# A nanobody against a STAS protein

Our target is the sulfate transporter/antisigma-factor antagonist STAS from Planctomycetaceae.

Target sequence: MIQTSYETEVEADTIVVGFREISRFYCDGLGQELQAELEREEFARCKHILVDCEQLHYANSQFVEVLLRLSRLCEEKEGRFALCCLQDFLQQVFQVTRLESRWPVYASRDAALTELNGS

Starting nanobody, numbered sequentially along the chain: QVQLQESGGGLVQAGGSLRLSCAASGTTLSDYGNGWYRQAPGKEREFVATIITSELINYADSVKGRFTISRDNAKNTVYLQMNSLKPEDTAVYYCAVINFGPGRLPYWGQGTQVTVSS

This is the structural model for those sequences.
């Protein structure tokens, strides 16, 4: 599977997942691949996941399925799942579908990390 | 052209049930978010329920446990099963298709009236 679809990094107790700018998600297996990546030993101590959407200029229902999978992984670790830096179109989608009531959304990466790592 | 045909509204006594249907043409519902919204006279349109996938469904607190949203992809139709209806559920109910692309507005149905008498 091509690894150029996303990047991961660790900030204290949080795994930050950033998606590269793409016109559509590679829907087959992306959620499974990302979950397998995040279950590796280098992430074992981290229980929180932050999805940084700064570079995400397009999404579809498959993107939301990936978010659900990541949120469930956080639940298994008793950690927290959040997003940050939503582009305007995605903010509107979250508002209309009430996804913002399911997952916290922060305006900046720094604000999200402060909240996730400060509890 | 995207067309949304709502049906199933009507008059029902408190405690009763109704099932709303929204059949879509010109689009494939499973590619989008789908939802039901309602508007009572003199009030703003309010969220009732959404379905994005069979595992990602959200409800307004006021309808949880009483209403169920579902989708039949083969019939390209989204449903709202409304049980234990209360007079406060009286409203025009609108079906919506919610796009994920930039600059795209939701498609709205024409609405179907639900009236719950006490």
């Amino acid at each position: 599977m091509i690894q150029t679809s996303y990047e991961t990094e660790v900030e204290a107790d949080t795994i930050v997942v950033g998606f590269r700018e793409i016109s559509r998600f590679y829907c087959d297996g992306l959620g499974q691949e990302l979950q397998a990546e995040l279950e590796r030993e280098e992430f074992a101590r981290c229980k929180h996941i932050l999805v940084d959407c700064e570079q995400l200029h397009y999404a579809n229902s498959q993107f939301v399925e990936v978010l659900l999978r990541l949120s469930r992984l956080c639940e298994e670790k008793e950690g927290r799942f959040a997003l940050c830096c939503l582009q305007d179109f995605l903010q509107q989608v979250f508002q209309v579908t009430r996804l913002e009531s399911r997952w916290p959304v922060y305006a900046s990466r720094d604000a999200a990390l402060t909240e996730l790592n400060g509890s | 052209q995207v067309q949304l045909q709502e049906s199933g509204g009507g008059l029902v006594q408190a405690g009763g049930s109704l099932r709303l249907s929204c059949a879509a043409s010109g689009t494939t519902l499973s590619d989008y978010g789908n939802g039901w919204y309602r508007q009572a006279p003199g009030k703003e349109r309010e969220f009732v329920a959404t379905i994005i996938t069979s595992e990602l469904i959200n409800y307004a607190d006021s309808v949880k446990g009483r209403f169920t949203i579902s989708r039949d992809n083969a019939k390209n139709t989204v449903y709202l099963q409304m049980n234990s209806l209360k007079p406060e559920d009286t409203a025009v109910y609108y079906c919506a298709v919610i796009n994920f692309g930039p600059g795209r507005l939701p498609y709205w149905g024409q609405g179907t009236q639900v009236t719950v008498s006490s």

All structures and binding changes here are computed predictions rather than laboratory observations.

## The CDR3 loop

We begin with F100->I and P102->R in the binder's CDR3. F100 rests against target A59, N60, S61, V64 and V93, and P102 against target F89. The prediction: a worse binder than the starting design, our incumbent. No reliable pose emerges. Removing an aromatic ring or bringing charge to a hydrophobic contact could each be responsible.

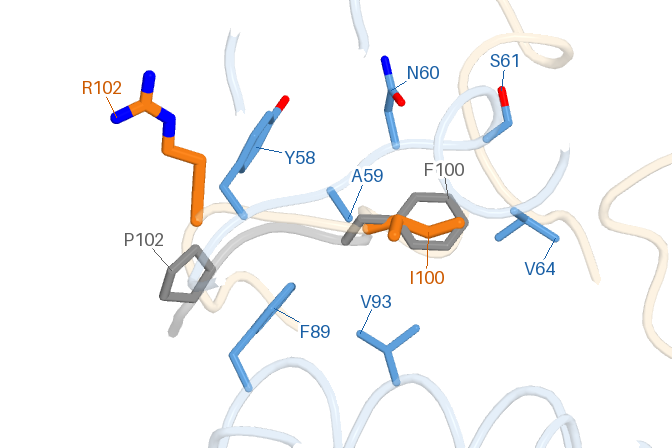
F100->I and P102->R near target A59, N60, S61, F89 and V93, with old side chains gray, new ones orange and target residues blue. Each close-up shows one of several predicted models, with close polar atoms joined by dashes; the text follows the consensus of the predictions, so the two can differ.

Next come I98->Y and F100->N. Binder I98 lies on target V96 and T97, beside the patch F100 covers. This mutant is a predicted regression from the incumbent. Its placement is also uncertain; tyrosine may crowd the site, or the small, polar asparagine may leave too much uncovered.

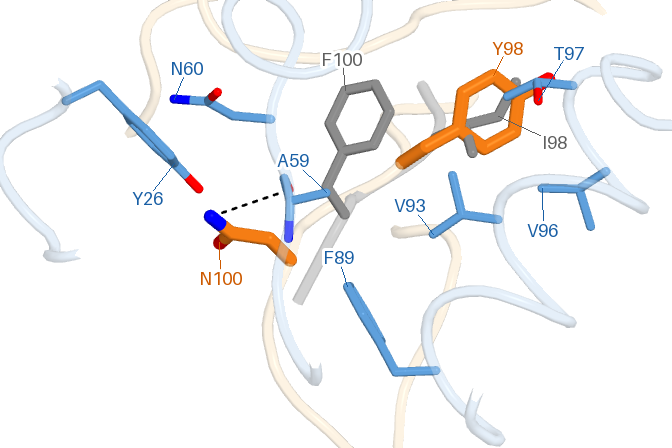
F100->N and I98->Y near target A59, N60, V93, V96 and T97.

Now take G33->A in CDR1 and G101->V in CDR3. Binder G33 has no consistent contact, while G101 grazes target Y58 and F89. Affinity is estimated to be higher than the incumbent's, so both edits stay. V101 settles against target Y58, A33 brushes target T97, and binder I98 gains target V93, though I52 loses target T97. Replacing glycines may add hydrophobic contact and stiffen the loops.

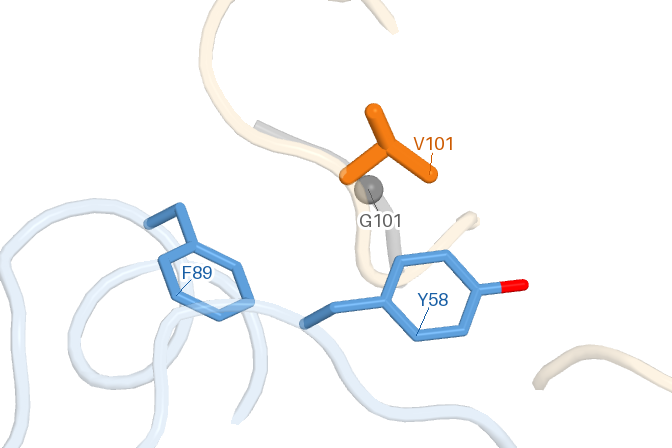
G101->V beside target Y58 and F89.

## CDR2 and the target's helices

L56->W changes a CDR2 leucine that sits against target V64, L68 and R102. The edit is predicted to be neutral for binding, and the incumbent stays. The larger ring also reaches target L99, but binder I57 and N58 lose their hydrogen bonds to target R102, and N58 its bond to the target's T97 backbone. Gain and loss plausibly cancel.

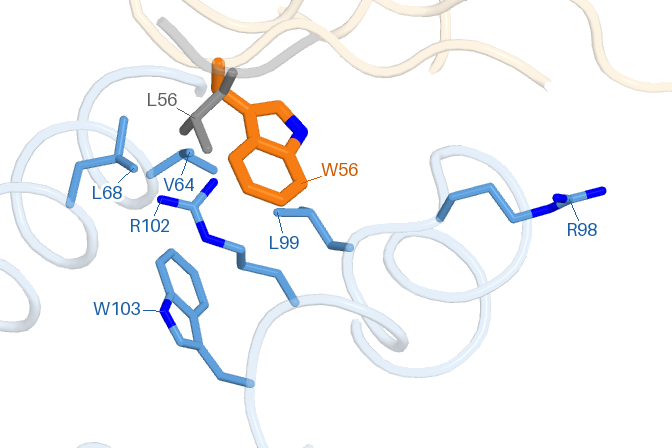
L56->W among target V64, L68, L99, R102 and W103.

Consider I52->Y, T53->R and R104->I. In CDR2, I52 touches target S61, V64 and L99, and T53 touches target E65; in CDR3, binder R104 has no regular partner. This mutant likely binds far more loosely than the incumbent. Without a dependable pose, we can only suspect that the two enlarged CDR2 side chains do not fit.

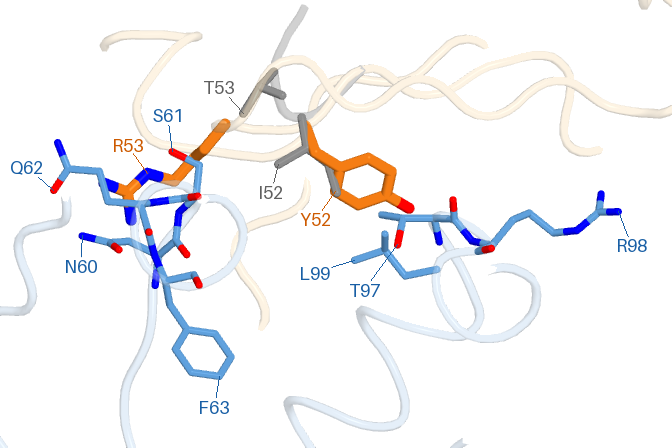
I52->Y and T53->R, overlaid on the earlier design's pose, near target S61, Q62, T97 and L99.

We move to T50->N, E55->P and V101->I. Binder T50 lies against target T97 and hydrogen-bonds to its backbone, E55 forms a salt bridge with target R72, and V101 meets target Y58. With these edits, the binder is expected to hold more weakly. N50 keeps only the hydrogen bond, P55 touches target L68 but cannot pair with a charge, and I101 merely skims target F89. Any of these losses could matter.

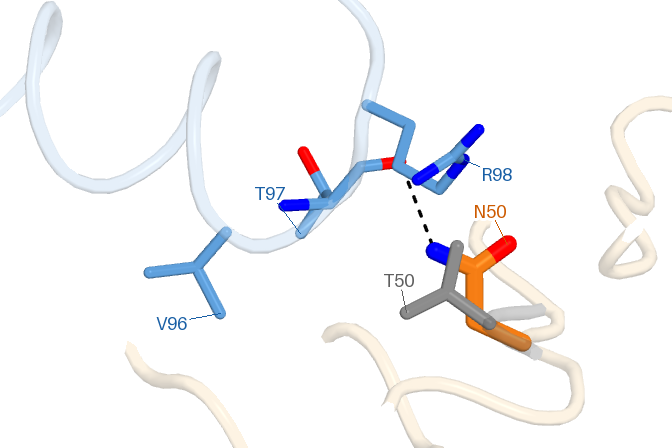
T50->N beside target V96, T97 and R98.

## CDR1 and target S61

Y32->N alters a CDR1 tyrosine that only just reaches target S61. The prediction: a better binder, which becomes the incumbent. N32 touches target S61 just as lightly, so the contacts do not explain the gain, although it belongs to this edit alone.

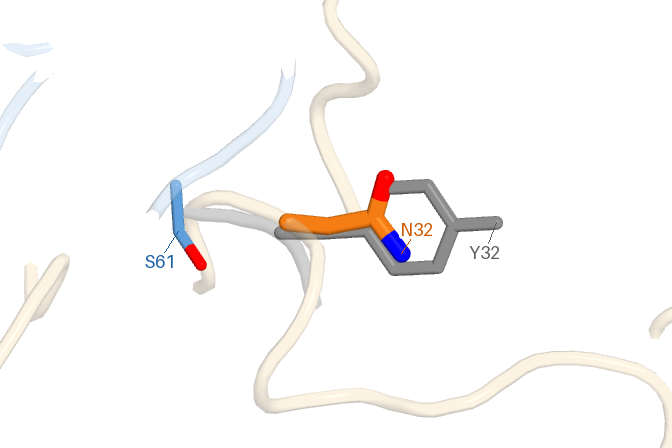
Y32->N beside target S61.

Next are D31->N, T53->K and I57->H. Binder D31 and I57 hydrogen-bond through their backbones to target S61 and R102 respectively, and T53 rests on target E65. We get no predicted change from the incumbent, which remains. Both bonds survive, probably because they do not use the binder's side chains. K53 touches target S61 and E65 without forming a salt bridge, and binder L56 loses target V64.

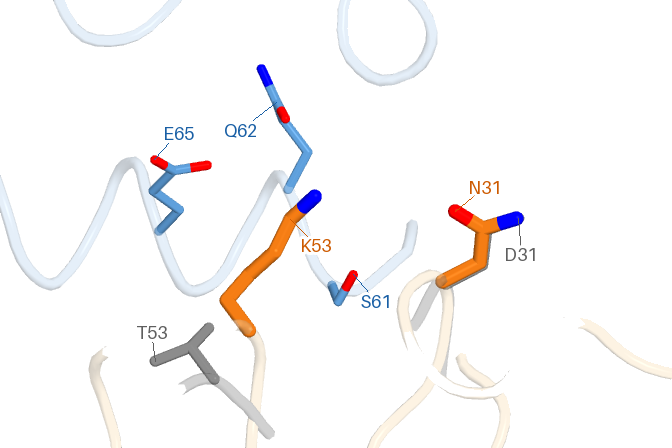
T53->K and D31->N near target S61, Q62 and E65.

Now we have D31->L, N99->F and F100->Y. Binder D31 bonds to the backbone of target S61, and N99 grazes target V93. F100 covers its usual patch and shares a backbone hydrogen bond with target A59. Estimated affinity is close to the incumbent's, and the edits are not kept. Y100 preserves those contacts and adds a hydrogen bond to target S61, suggesting that a six-membered aromatic ring suits the site. L31 keeps its bond and reaches target Q62, while F99 remains peripheral.

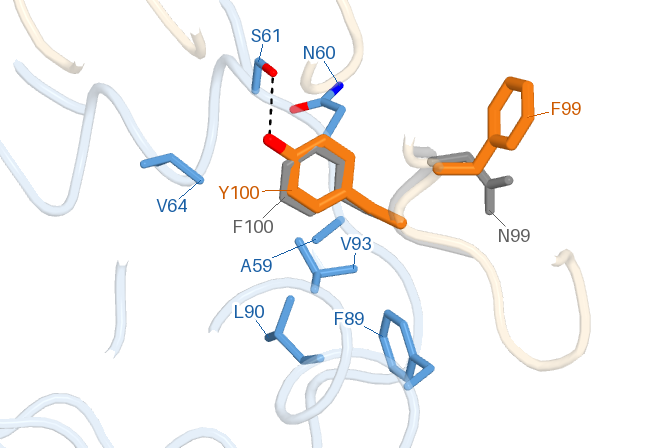
F100->Y and N99->F near target A59, N60, S61, V64 and V93.

## The hydrophobic surface and its edges

Take E55->L with P102->I. Binder E55 touches target L68 and pairs with target R72, while P102 nestles against target H57, Y58 and F89. The combination is predicted to be strongly unfavorable for binding. L55 retains target L68 but loses the salt bridge, and I102 loses target Y58. Charge pairing and proline's constraint on the loop may both be valuable.

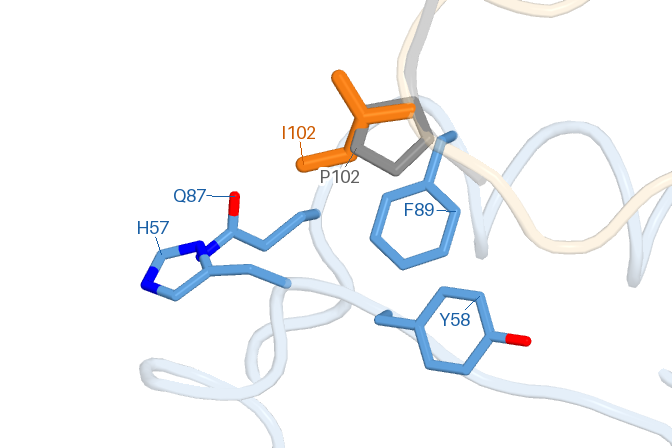
P102->I near target H57, Y58 and F89.

D31->N, F100->D and P102->L come next. Binder D31 bonds to target S61, while F100 and P102 cover the surface around target A59, V93 and F89. This mutant is likely much looser than the incumbent. It has no trustworthy pose. D31->N appeared in a neutral mutant, so suspicion falls on CDR3, particularly on placing a carboxylate against largely nonpolar surface.

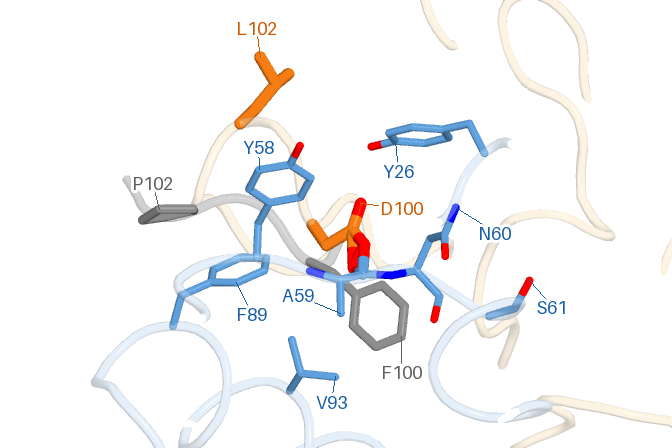
F100->D and P102->L near target Y58, A59, N60, F89 and V93.

Now combine D31->H, L56->W and N99->Y. Binder D31 bonds to target S61, L56 lies against target V64, L68, R102 and W103, and N99 brushes target V93. After these edits, the binder is predicted to bind more strongly, and all three carry forward. W56 adds target L99 and binder I52 regains target T97, though I57 and N58 each lose a hydrogen bond. H31 and Y99 contact what their predecessors did. Since L56->W alone was neutral earlier, the gain may depend on the accompanying edits or the changed background.

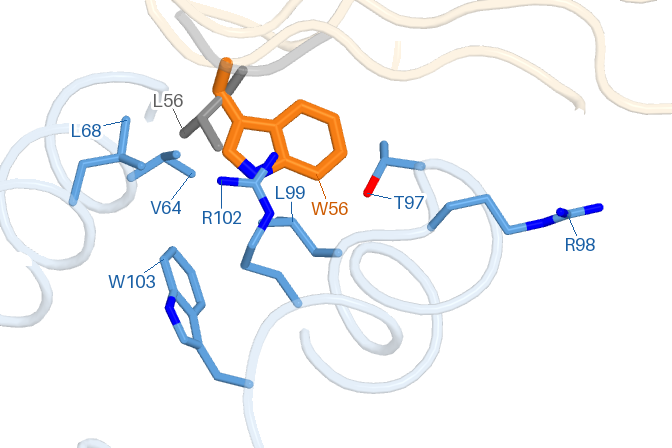
L56->W among target V64, L68, L99, R102 and W103.

We turn to I98->F and F100->S. Binder I98 sits on target V93, V96 and T97, and F100 spans target A59 through S61, V64 and V93. The prediction: a far worse binder. No convincing pose is found. As with I98->Y and F100->N, a ring arrives at one position and leaves the other, and it apparently cannot compensate from there.

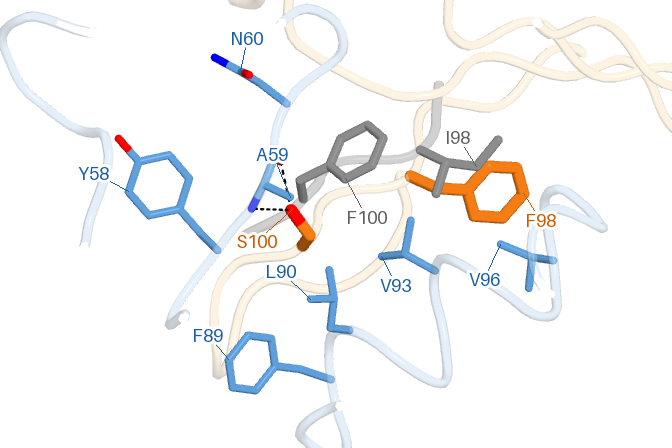
F100->S and I98->F near target A59, N60, V93 and V96.

## The surfaces around target V64 and V96

Next are I52->V, R104->K and P106->F. Binder I52 touches target S61, V64, T97 and L99; neither R104 nor P106 has a lasting contact. This mutant is a predicted improvement and becomes the incumbent. F106 lands on target V96, V52 keeps target V64 and T97, and K104 stays free. Binder W56 and N58 gain hydrogen bonds to the target's T97 backbone, while Y37 and T50 lose their bonds to the target. Added hydrophobic cover and a resettled CDR2 may both help.

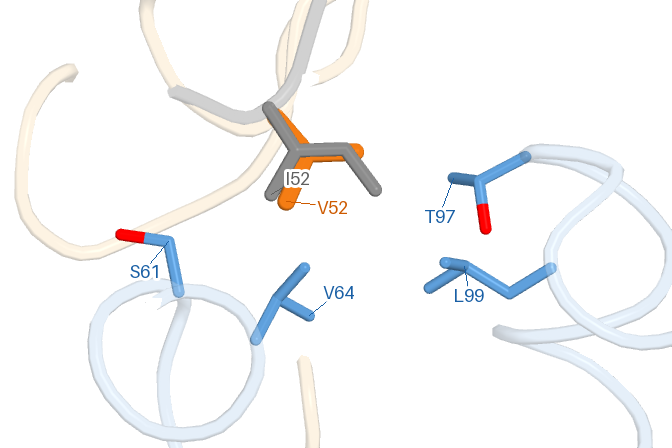
I52->V near target S61, V64, T97 and L99.

Consider A33->N, E55->R and Y59->W. Binder A33 grazes target T97, E55 pairs with target R72, and the backbone of Y59 bonds to target R98. Affinity is estimated to be far below the incumbent's. N33 makes fuller contact with target T97, but R55 and W59 hold on to nothing. The charge reversal is a plausible cause, since it replaces attraction to target R72 with potential repulsion.

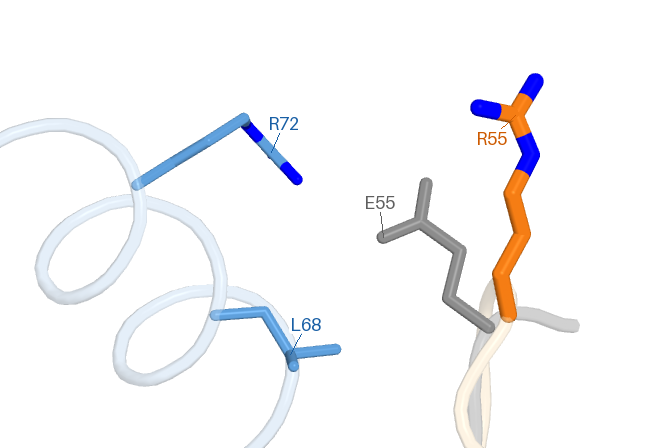
E55->R near target L68 and R72.

Now come S30->V, F100->H and F106->V. The backbone of binder S30 bonds to target S61, F100 covers the patch including target V64, and F106 covers target V96. These edits are computed to be very unfavorable for binding. V30 loses its bond and V106 its contact. H100 adds hydrogen bonds to the backbones of target N60 and S61 but loses target V64, suggesting that polar bonds cannot replace the hydrophobic cover.

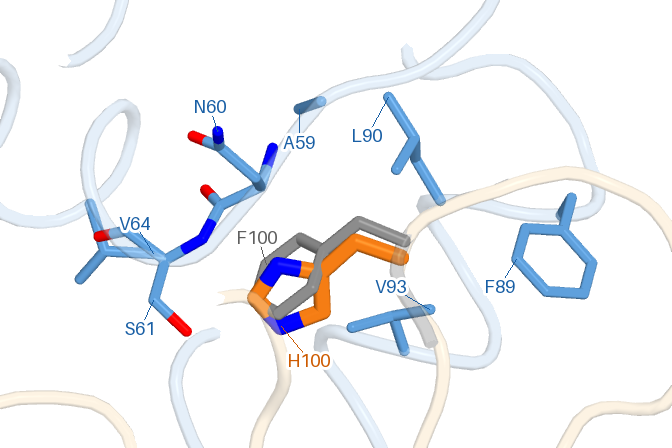
F100->H near target A59, N60, S61, V64 and V93.

We come to T53->G, W56->L and F100->L. Binder T53 meets target E65, and F100 fills its patch. W56 rests on target L68, R98, L99 and R102 and bonds to the target's T97 backbone. Binding is likely far looser than the incumbent's. G53 makes only glancing contact, and L56 loses the bond while shifting toward target V64 and W103. L100 keeps just target N60 and the bond to target A59, so hydrophobicity without the ring's breadth seems insufficient.

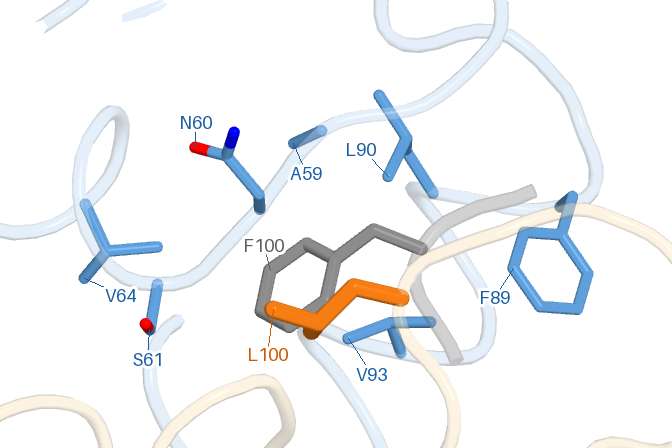
F100->L near target A59, N60, S61, V64 and V93.

## The contacts at target E65 and F89

Take T53->R, P102->G and F106->Y, at binder positions touching target E65, F89 and V96 respectively. With these edits, the binder is modelled to bind more weakly. Y106 keeps target V96, but G102 scarcely reaches target F89. R53 lies on target S61 instead of pairing with target E65, and binder E55 loses its salt bridge. Both that loss and a more flexible CDR3 could contribute.

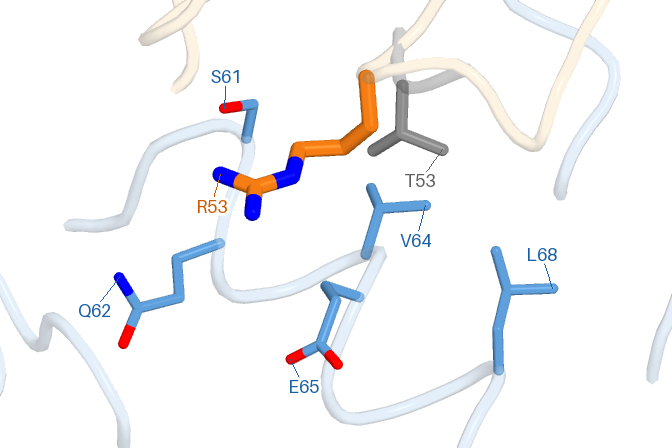
T53->R near target S61, Q62 and E65.

Now consider T50->A, Y99->M and P102->G. Binder T50 brushes target V96 and T97, Y99 brushes target V93, and P102 rests on target F89. The prediction: a much worse binder. A50 and G102 have no stable contacts, and M99 only skims target F89 and V93. Binder F100 also loses its bond to target A59, consistent with proline helping to position the loop.

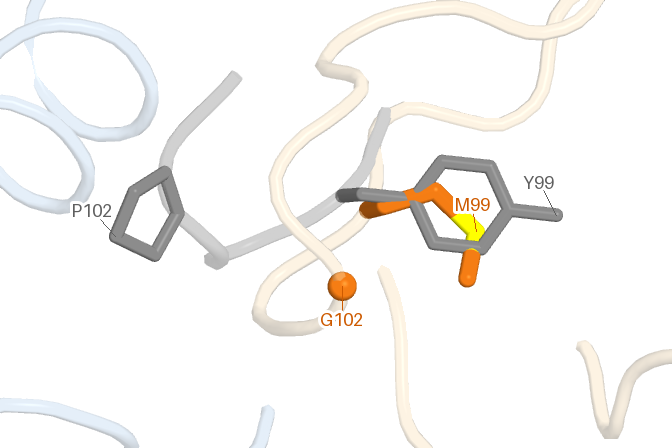
P102->G and Y99->M, with the old binder overlaid on the new pose and no target residue close enough to draw.

## What this target wants

The best design carries D31->H, Y32->N, G33->A, I52->V, L56->W, N99->Y, G101->V, R104->K and P106->F. It is predicted to bind far better than the start, with a confidently modelled interface.

Final sequence: QVQLQESGGGLVQAGGSLRLSCAASGTTLSHNANGWYRQAPGKEREFVATIVTSEWINYADSVKGRFTISRDNAKNTVYLQMNSLKPEDTAVYYCAVIYFVPGKLFYWGQGTQVTVSS

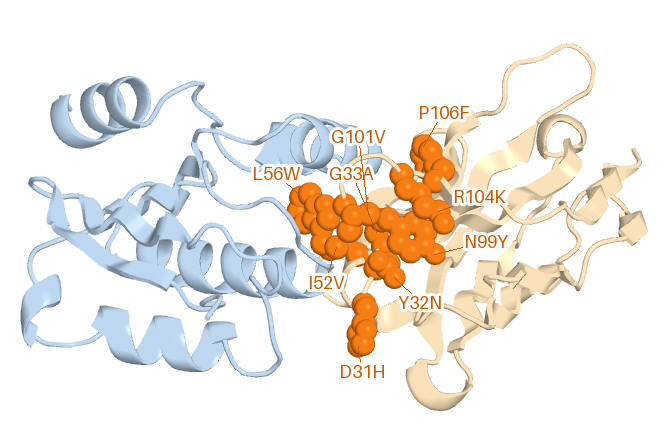
The whole final complex, with the target pale blue, the binder pale orange and side chains that differ from the start as orange spheres.

The predictions favor a six-membered aromatic ring at binder position 100, covering target A59, N60, S61, V64 and V93. Phenylalanine serves, and tyrosine appears tolerated. Around it, they favor hydrophobic binder residues: V101 on target Y58, P102 on target F89, and I98, L105 and F106 around target V96.

In CDR2, they favor a compact aliphatic residue at 52, acidic E55 opposite target R72, and a large hydrophobic residue at 56 against target L68, L99 and R102. Binder W56 and N58 bond to the target's T97 backbone. In CDR1, position 31 holds target S61 through its backbone and accepts varied side chains, while asparagine is preferred to tyrosine at 32.

The predictions argue against smaller or charged residues at binder position 100, replacing P102 or E55, and probably bulky rings at 52 or 98. Because those edits always came with others, the repeated patterns deserve more weight than any single mutant.